Side-chain replacements in a nanobody against a YecA family protein

The binder covered a largely helical surface of a YecA family protein from an unclassified Novosphingobium. Leucines and glycines lined much of this patch, with histidines and charged residues among them. All structures and binding changes described here came from computation, not from laboratory measurement.

Target sequence: MSWISYQEWQREDPQNRPGISLADGYLAGAAVSLQVRTDDVWIAEILGVEVTNDGAPDELAGPRRELMSRLAEARSSLTTGQNTYVPTLDASADGEFDLSGWASGFLEATGSDLDMWLYHLAGSPECTLLGLLGTHAVGPMGDAGKAHIAAHEKRQDLEMLQARSWEFVPGLLQVLYDRKVELGDLGA

Starting nanobody: QVQLVESGGGLVQPGGSLRLSCAASGSIFFGLEMGWYRQAPGKQRELVAHIFIFDFTNYADSVKGRFTISRDNAKNTVYLQMNSLKPEDTAVYYCNEGGLFISSSGGRRFEFYDSWGQGTQVTVSS

Modelled complex:
């Protein structure tokens, strides 16, 4: 799996084109989402284009191929059930991992699933992990989470847990994927 | 060890209001997910309301619009404001905290914990 063509495309307009971590989080969201959407629609959202009958423009062929390949890789990891998914994360200033891009992309893709997940996972570790993931997102959810952590008497422990939250991403995605399959098997 | 102490239950007439409090204390309390559950005699415990560290809230359909969950992080306390109470709300109300910690040795694994209070009785009767 390579991000070379995608990164070249993204760097041409970085303010309007999602970074690789956000794109990867969005694709992970697509893999576990309960929404009925084709891969072409998920990919077109990232590229900021509309789905057409003519296929991808030549300049988008590389980036599109890489996004399709990554989505397929994510699904393969979840289908095997071996927790082999590895999130693509940005590096922070001191070489630490930055989950903000990935979390933002994931929640953007799965925003319509969140209420349903929190209802059905209430009282489980996975519900708590979704909450911790939300504290990384850019925007009001992340801001609220960070403010509560900063004010907490156990702030240092919560900051350590938050800093290591990328470690639980494969397991969380697996539970969400298994839930998606279970609901599909019920048919309704 | 996390300790949860509920208070504010009691007897109230239909249409009345109560405010439940859950004070949390302990060496590993994180407050990542706090919730109120209730159990009527002969029934299973059910979720009433949740609040997450990022202020997202979730309610059972039977209480939406009537109950409000909130928290005061300075006091490590979660509240349930119950308005327009009905006889069907009669139950023991339990506070719950779901959280995570990292074990300090042996590979430093994520471990889930949950804690429950002793419960507080709410009775709605004319």
């Amino acid at each position: 799996m390579s991000w070379i063509s995608y990164q070249e495309w993204q760097r041409e307009d970085p303010q309007n084109r999602p970074g690789i971590s956000l794109a990867d989080g969005y694709l992970a969201g697509a893999a576990v989402s309960l929404q009925v959407r084709t891969d072409d629609v998920w990919i077109a959202e990232i590229l900021g284009v509309e789905v057409t009958n003519d296929g991808a423009p030549d300049e988008l062929a590389g980036p599109r191929r890489e996004l399709m390949s990554r989505l397929a890789e994510a699904r393969s990891s979840l289908t095997t059930g071996q927790n082999t998914y590895v999130p693509t994360l940005d590096a922070s200033a001191d070489g630490e991992f930055d989950l903000s891009g990935w979390a933002s992309g994931f929640l953007e893709a799965t925003g319509s699933d969140l209420d349903m997940w929190l209802y059905h996972l209430a009282g489980s570790p996975e519900c708590t992990l979704l909450g911790l993931l939300g504290t990384h997102a850019v925007g009001p959810m992340g801001d609220a989470g960070k403010a509560h952590i900063a004010a907490h008497e156990k702030r240092q422990d919560l900051e350590m847990l938050q800093a290591r939250s990328w470690e639980f991403v494969p397991g969380l995605l697996q539970v969400l994927y298994d839930r998606k399959v279970e609901l599909g098997d019920l048919g309704a | 060890q996390v300790q949860l102490v509920e208070s504010g239950g009691g007897l109230v007439q239909p249409g009345g209001s109560l405010r439940l409090s859950c004070a949390a204390s302990g060496s590993i309390f994180f407050g990542l997910e706090m919730g109120w559950y209730r159990q009527a005699p002969g029934k299973q415990r059910e979720l009433v309301a949740h609040i997450f560290i990022f202020d997202f809230t979730n309610y059972a359909d039977s209480v939406k619009g009537r109950f409000t969950i909130s928290r005061d992080n300075a006091k490590n306390t979660v509240y349930l404001q119950m308005n327009s109470l009905k006889p069907e709300d009669t139950a023991v109300y339990y506070c719950n905290e779901g959280g995570l910690f990292i074990s300090s040795s042996g590979g430093r694994r994520f471990e889930f914990y949950d804690s429950w209070g002793q419960g507080t009785q709410v009775t709605v009767s004319s």

Residues are numbered sequentially along each chain, not by an antibody scheme. Every replacement was made in the binder, starting from the best design so far.

Trial 1. Following Ile53→Asp/Phe54→Ser/Gly98→Asn, the binder was predicted to bind far more tightly, and all three were kept. In CDR2, Phe54 had rested against the target's Gly131, Met141 and Gly145. The smaller Ser54 hydrogen-bonded to the Gly131 backbone and lay against Gly134 and Thr135, perhaps suiting a spot where glycines leave backbone accessible. Asp53 only grazed the target's His148, where isoleucine had packed, and Asn98 in CDR3 made little contact. No single replacement could be credited.

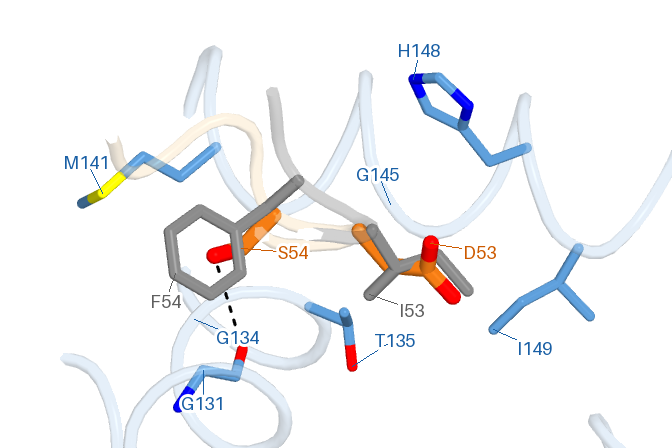
Phe54→Ser and Ile53→Asp beside the target's Gly131, Thr135, Met141 and His148, with old side chains gray, new ones orange and target residues blue. Here and below, any dashes link polar atoms that lie close in one sampled model; the description keeps to bonds found in a majority of the models.

Trial 2. Relative to the best design so far, Phe112→Leu was predicted to bind far worse and was dropped. This CDR3 phenylalanine had lain against the target's Ser124 and Pro125, and the variant could not be placed reliably. Aromatic faces stack well on proline, which may be why another hydrophobic side chain was not enough.

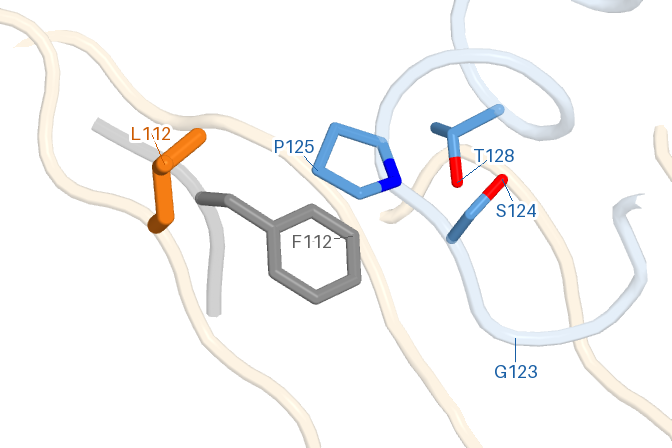
Phe112→Leu laid onto the earlier design's pose, near the target's Ser124 and Pro125.

Trial 3. With Asn58→Trp/Asn98→Thr/Ile102→Arg, predicted binding suffered badly, and the set was discarded. Asn58 in CDR2 had contacted the target's Leu118, Ile102 in CDR3 had met Met160, and Asn98 had only brushed the surface. No dependable pose emerged. Tryptophan's bulk or arginine's charge at a nonpolar contact might have contributed, but neither was tested alone.

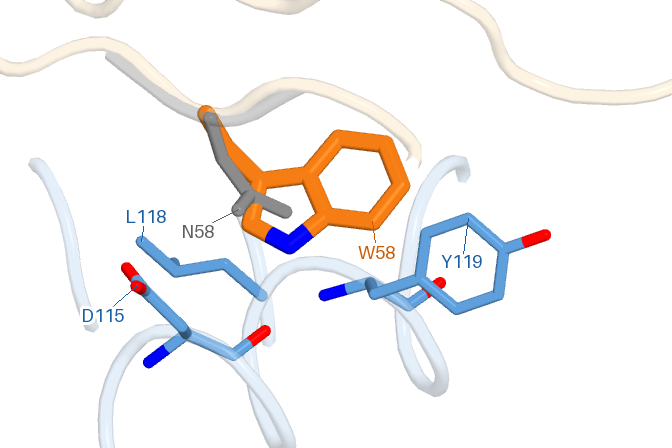
Asn58→Trp laid onto the earlier design's pose, near the target's Asp115, Leu118 and Tyr119.

Trial 4. Due to Phe56→Leu, the modelled interaction was reinforced, and the leucine was carried forward. The CDR2 ring had reached the target's Leu107, Leu114, Gly131, Gly134 and Met141, whereas leucine retained only Leu114. Fewer contacts did not explain the gain, though a smaller hydrophobic group may have let the loop settle more comfortably.

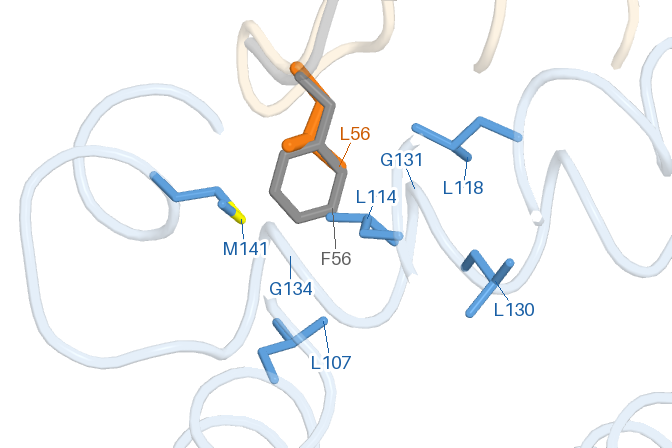
Phe56→Leu among the target's Leu107, Leu114, Gly131, Gly134 and Met141.

Trial 5. After Ser54→Val, the binder was expected to hold the target far less tightly, so serine stayed. It had been nestled against the target's Gly134, Thr135 and Met141, and the valine variant had no convincing pose. Valine lacks a hydroxyl and branches next to the backbone, either of which could have mattered here.

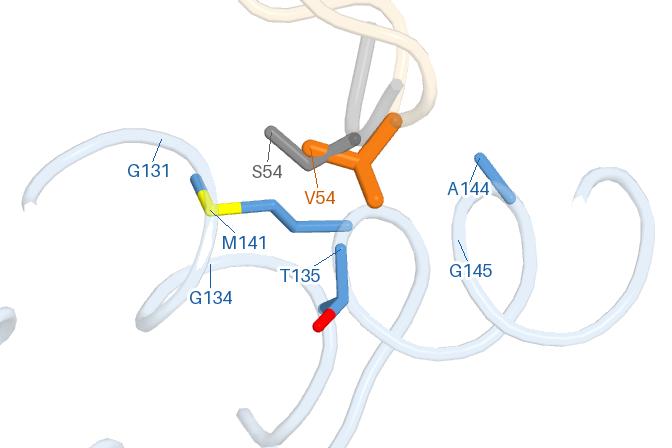
Ser54→Val laid onto the earlier design's pose, near the target's Gly134, Thr135 and Met141.

Trial 6. Compared with the best design so far, Ile28→Glu was predicted to bind better and was adopted. This CDR1 isoleucine had only skimmed the target's Lys154, and glutamate formed no lasting contact. However, the backbones of the binder's Phe29 and Phe30 gained hydrogen bonds to the target's His152 and His148, respectively, while framework Asn73 lost its packing on His148. The benefit seemed indirect, possibly a better-seated loop.

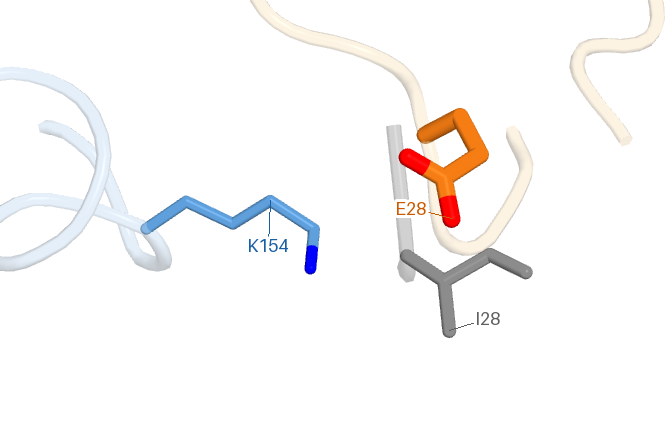
Ile28→Glu near the target's Lys154.

Trial 7. For Gly31→Arg/Asn98→Gly/Ile102→Thr, computed binding fell sharply, and none was retained. Gly31 in CDR1 had sat at the edge of the target's His148 and His152, Asn98 had grazed Gly123 and Thr128, and Ile102 had contacted Met160. Without a trustworthy pose, crowding at position 31 and reduced hydrophobic contact at 102 remained guesses.

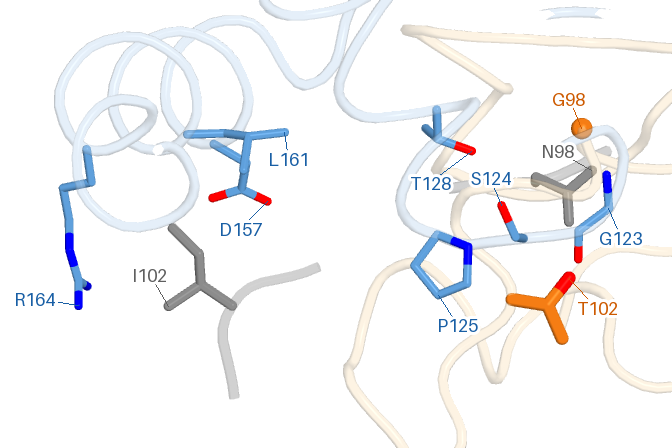
Ile102→Thr and Asn98→Gly laid onto the earlier design's pose, near the target's Gly123, Thr128, Leu161 and Arg164.

Trial 8. Owing to Gly31→Asp/Leu56→Pro/Leu100→Pro, the predicted interaction was severely undermined, and the set was rejected. Leu56 had by now been resting on the target's Leu114 and Leu118, and Leu100 in CDR3 on Leu161. The variant's placement was uncertain. Prolines restrict the backbone and could have distorted both loops, although the aspartate beside the target's histidines might equally have been responsible.

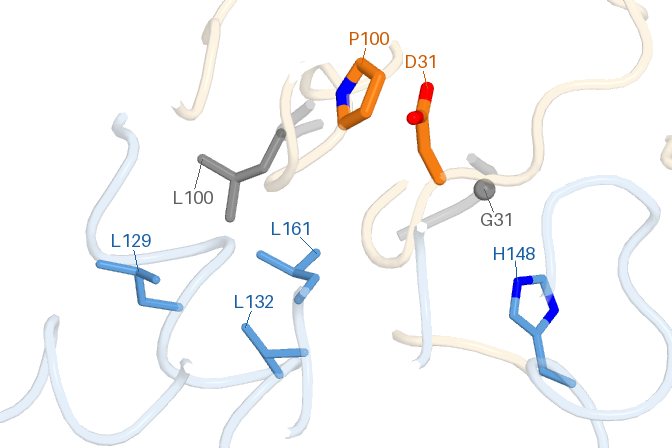
Leu100→Pro and Gly31→Asp laid onto the earlier design's pose, near the target's Leu129, Leu132, His148 and Leu161.

Trial 9. Following Gly31→Ser, the binder was predicted to bind less tightly, so glycine remained. Serine hardly touched the target's His148, but the binder's Ser27, Phe29 and Phe30 lost backbone hydrogen bonds to Lys154, His152 and His148, respectively. New contacts, including a salt bridge from the binder's Glu28 to Lys154, did not compensate. Even a small side chain apparently unsettled CDR1.

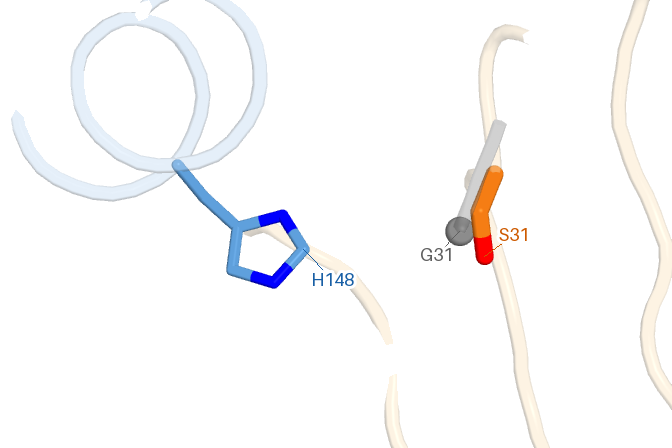
Gly31→Ser beside the target's His148.

Trial 10. Against the best design so far, Glu28→Ile/Leu56→Arg/Phe110→Trp was expected to bind far worse and was set aside. It reversed an earlier gain, put a charge where Leu56 had met the target's Leu114 and Leu118, and enlarged a CDR3 ring that had lain against Leu161, Arg164 and Phe168. No reliable pose resulted, and the three effects could not be separated.

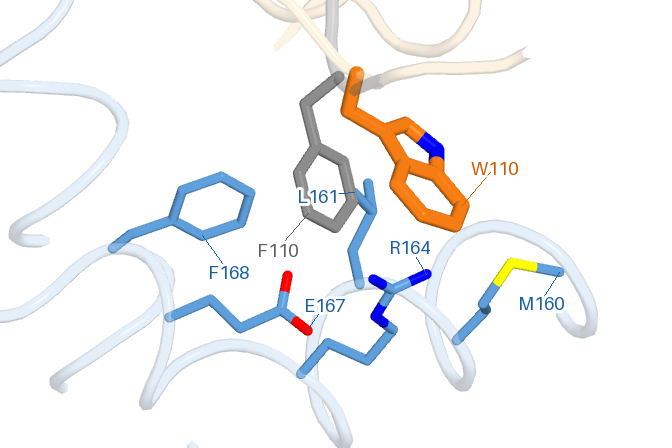
Phe110→Trp near the target's Leu161, Arg164, Glu167 and Phe168.

Trial 11. With Phe52→Val, modelled binding suffered, and the phenylalanine was kept. This CDR2 ring had spanned the target's Leu118, Cys127 and Gly131, while valine reached only Gly131. The binder's Glu33 also traded its hydrogen bonds with the target's Thr128 for one to the Gly123 backbone. Valine was probably too short to fill the site.

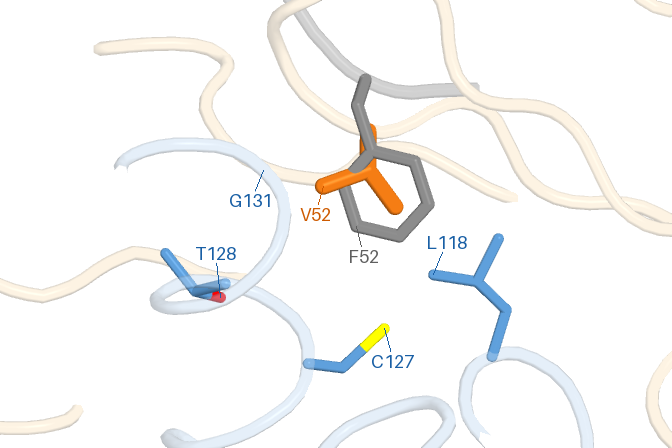
Phe52→Val beside the target's Leu118, Cys127, Thr128 and Gly131.

Trial 12. Due to Leu32→Arg, the computed interaction was weakened, and the replacement was dropped. This CDR1 leucine had fitted against the target's Thr128 and Leu161, whereas arginine merely brushed His148. The binder's Phe30 gained nonpolar contacts, but backbone hydrogen bonds from CDR1 to His148, His152 and Lys154 were lost. A long, charged side chain seemed ill suited to this mostly nonpolar spot.

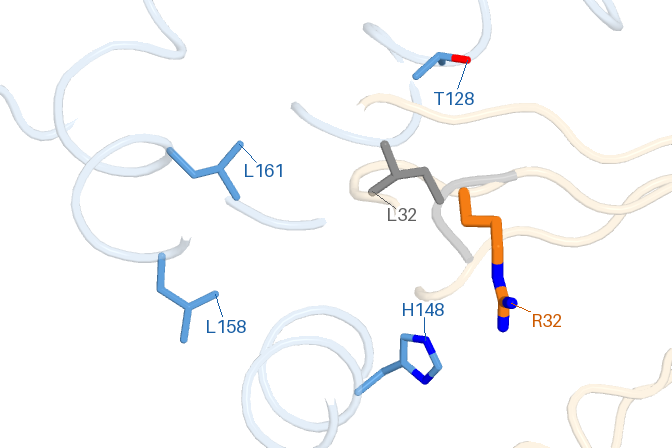
Leu32→Arg near the target's Thr128, His148, Leu158 and Leu161.

Trial 13. After Leu100→Phe, the binder was predicted to bind about as tightly as before, and leucine stayed. The ring kept the contact with the target's Leu161 and added Pro125, Thr128 and Leu129. Meanwhile, the binder's Phe29 and Phe30 lost backbone hydrogen bonds to His152 and His148, which may have offset the extra packing.

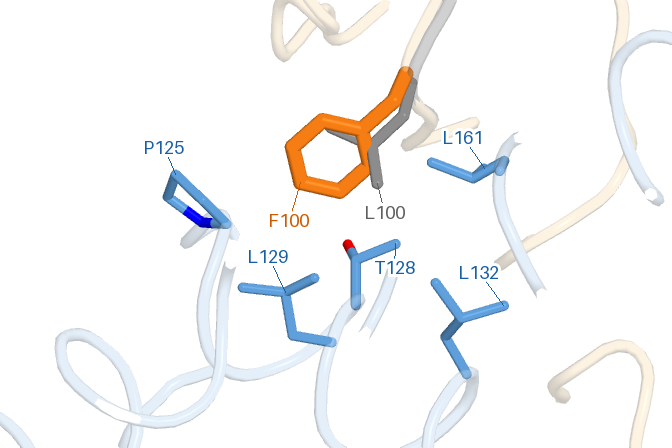
Leu100→Phe among the target's Pro125, Thr128, Leu129 and Leu161.

Trial 14. Relative to the best design so far, Gly31→Tyr was predicted to bind far worse and was rejected. Tyrosine did pack against the target's His148, but the binder's Phe30 lost its hydrogen bond to that histidine, and Glu33 lost its bond to the Thr128 backbone. Together with the serine result, this suggested that the loop needed glycine's small size or backbone freedom.

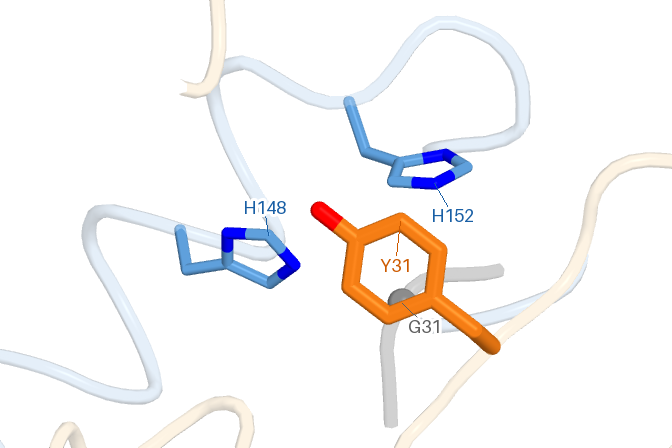
Gly31→Tyr beside the target's His148 and His152.

Trial 15. With Ser27→Asn, predicted binding was essentially unaffected, and serine was retained. Both residues hydrogen-bonded to the target's Lys154 through the backbone, which probably explained the tolerance at this CDR1 position. Added CDR3 contacts with the target's Arg164 and Glu167 brought no clear benefit.

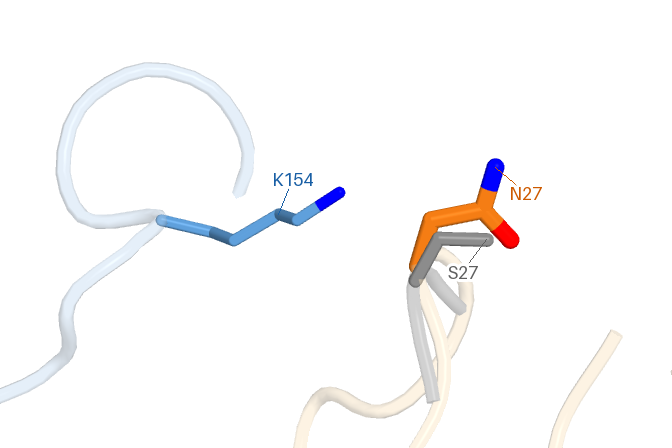
Ser27→Asn near the target's Lys154.

Trial 16. Under Thr57→Val, the modelled interaction was largely undisturbed, and the replacement was not adopted. These similarly shaped CDR2 residues each made only glancing contact with the target's Asp115, so the threonine hydroxyl appeared to contribute little.

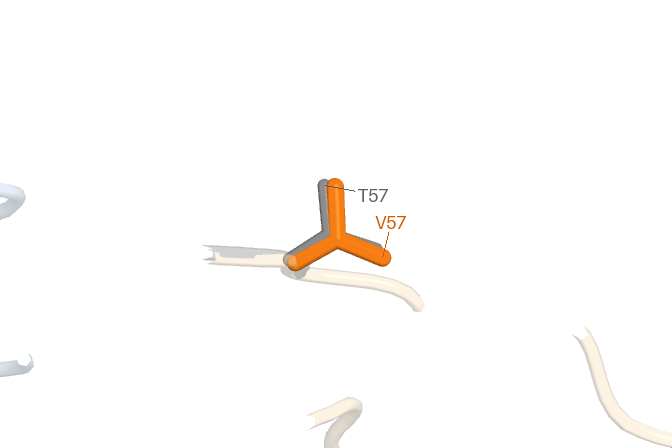
Thr57→Val, with no target residue close enough to be drawn.

Trial 17. Following Phe110→Asn, the binder was expected to bind less tightly, and phenylalanine remained. The ring had covered the target's Leu161, Arg164 and Phe168, while asparagine only skimmed Phe168. The binder's Arg108 also lost its backbone hydrogen bond to Arg164, and relief from the closeness of those positive charges did not make up the loss. A small polar group probably could not replace that broad nonpolar contact.

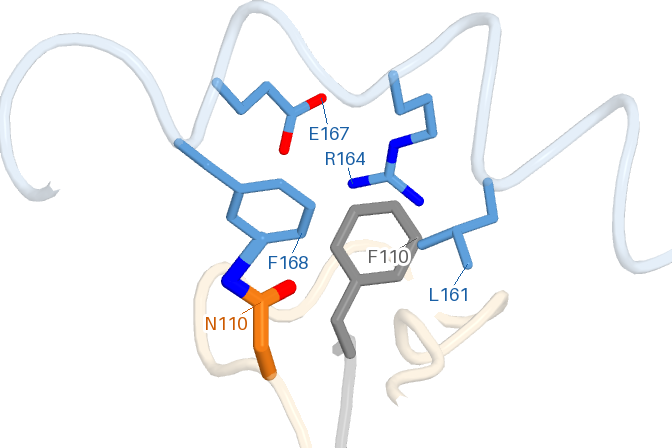
Phe110→Asn near the target's Leu161, Arg164, Glu167 and Phe168.

The best design overall came from trial 6 and carried Ile28→Glu/Ile53→Asp/Phe54→Ser/Phe56→Leu/Gly98→Asn. It was predicted to bind far better than the starting nanobody, with a confidently modelled interface.

Final nanobody: QVQLVESGGGLVQPGGSLRLSCAASGSEFFGLEMGWYRQAPGKQRELVAHIFDSDLTNYADSVKGRFTISRDNAKNTVYLQMNSLKPEDTAVYYCNENGLFISSSGGRRFEFYDSWGQGTQVTVSS

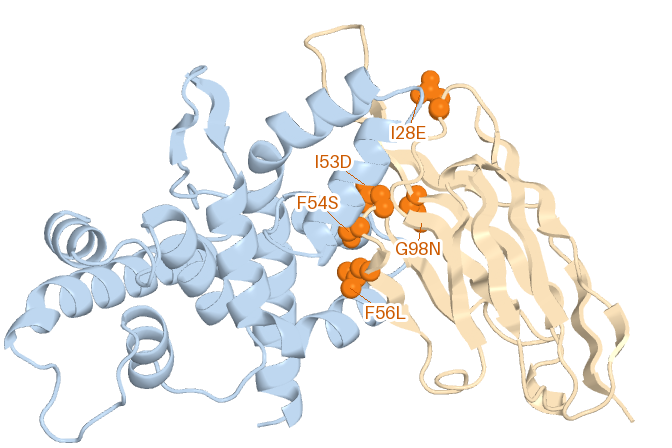
The whole final complex, with the target pale blue, the binder pale orange and side chains that differ from the start shown as orange spheres.

Against this target, the predictions favored aromatic rings at three binder positions: Phe52 over the target's Leu118 and Cys127, Phe110 against Leu161, Arg164 and Phe168, and Phe112 on Pro125. They favored leucine at 32, against Thr128 and Leu161, and at 56, against Leu114 and Leu118. Position 100 accepted leucine or phenylalanine, and position 54 preferred small, polar serine to valine. Asp53 and Asn98 were supported only as part of a group.

In CDR1, the predictions favored Glu28 and Gly31, apparently because they helped the loop's backbone bond to the target's His148 and His152. Positions 27 and 57 tolerated conservative replacements. The changes to avoid were a side chain at 31, arginine at 32, valine at 54, shrinking any of the three rings, and new packing bought at the cost of the CDR1 hydrogen bonds.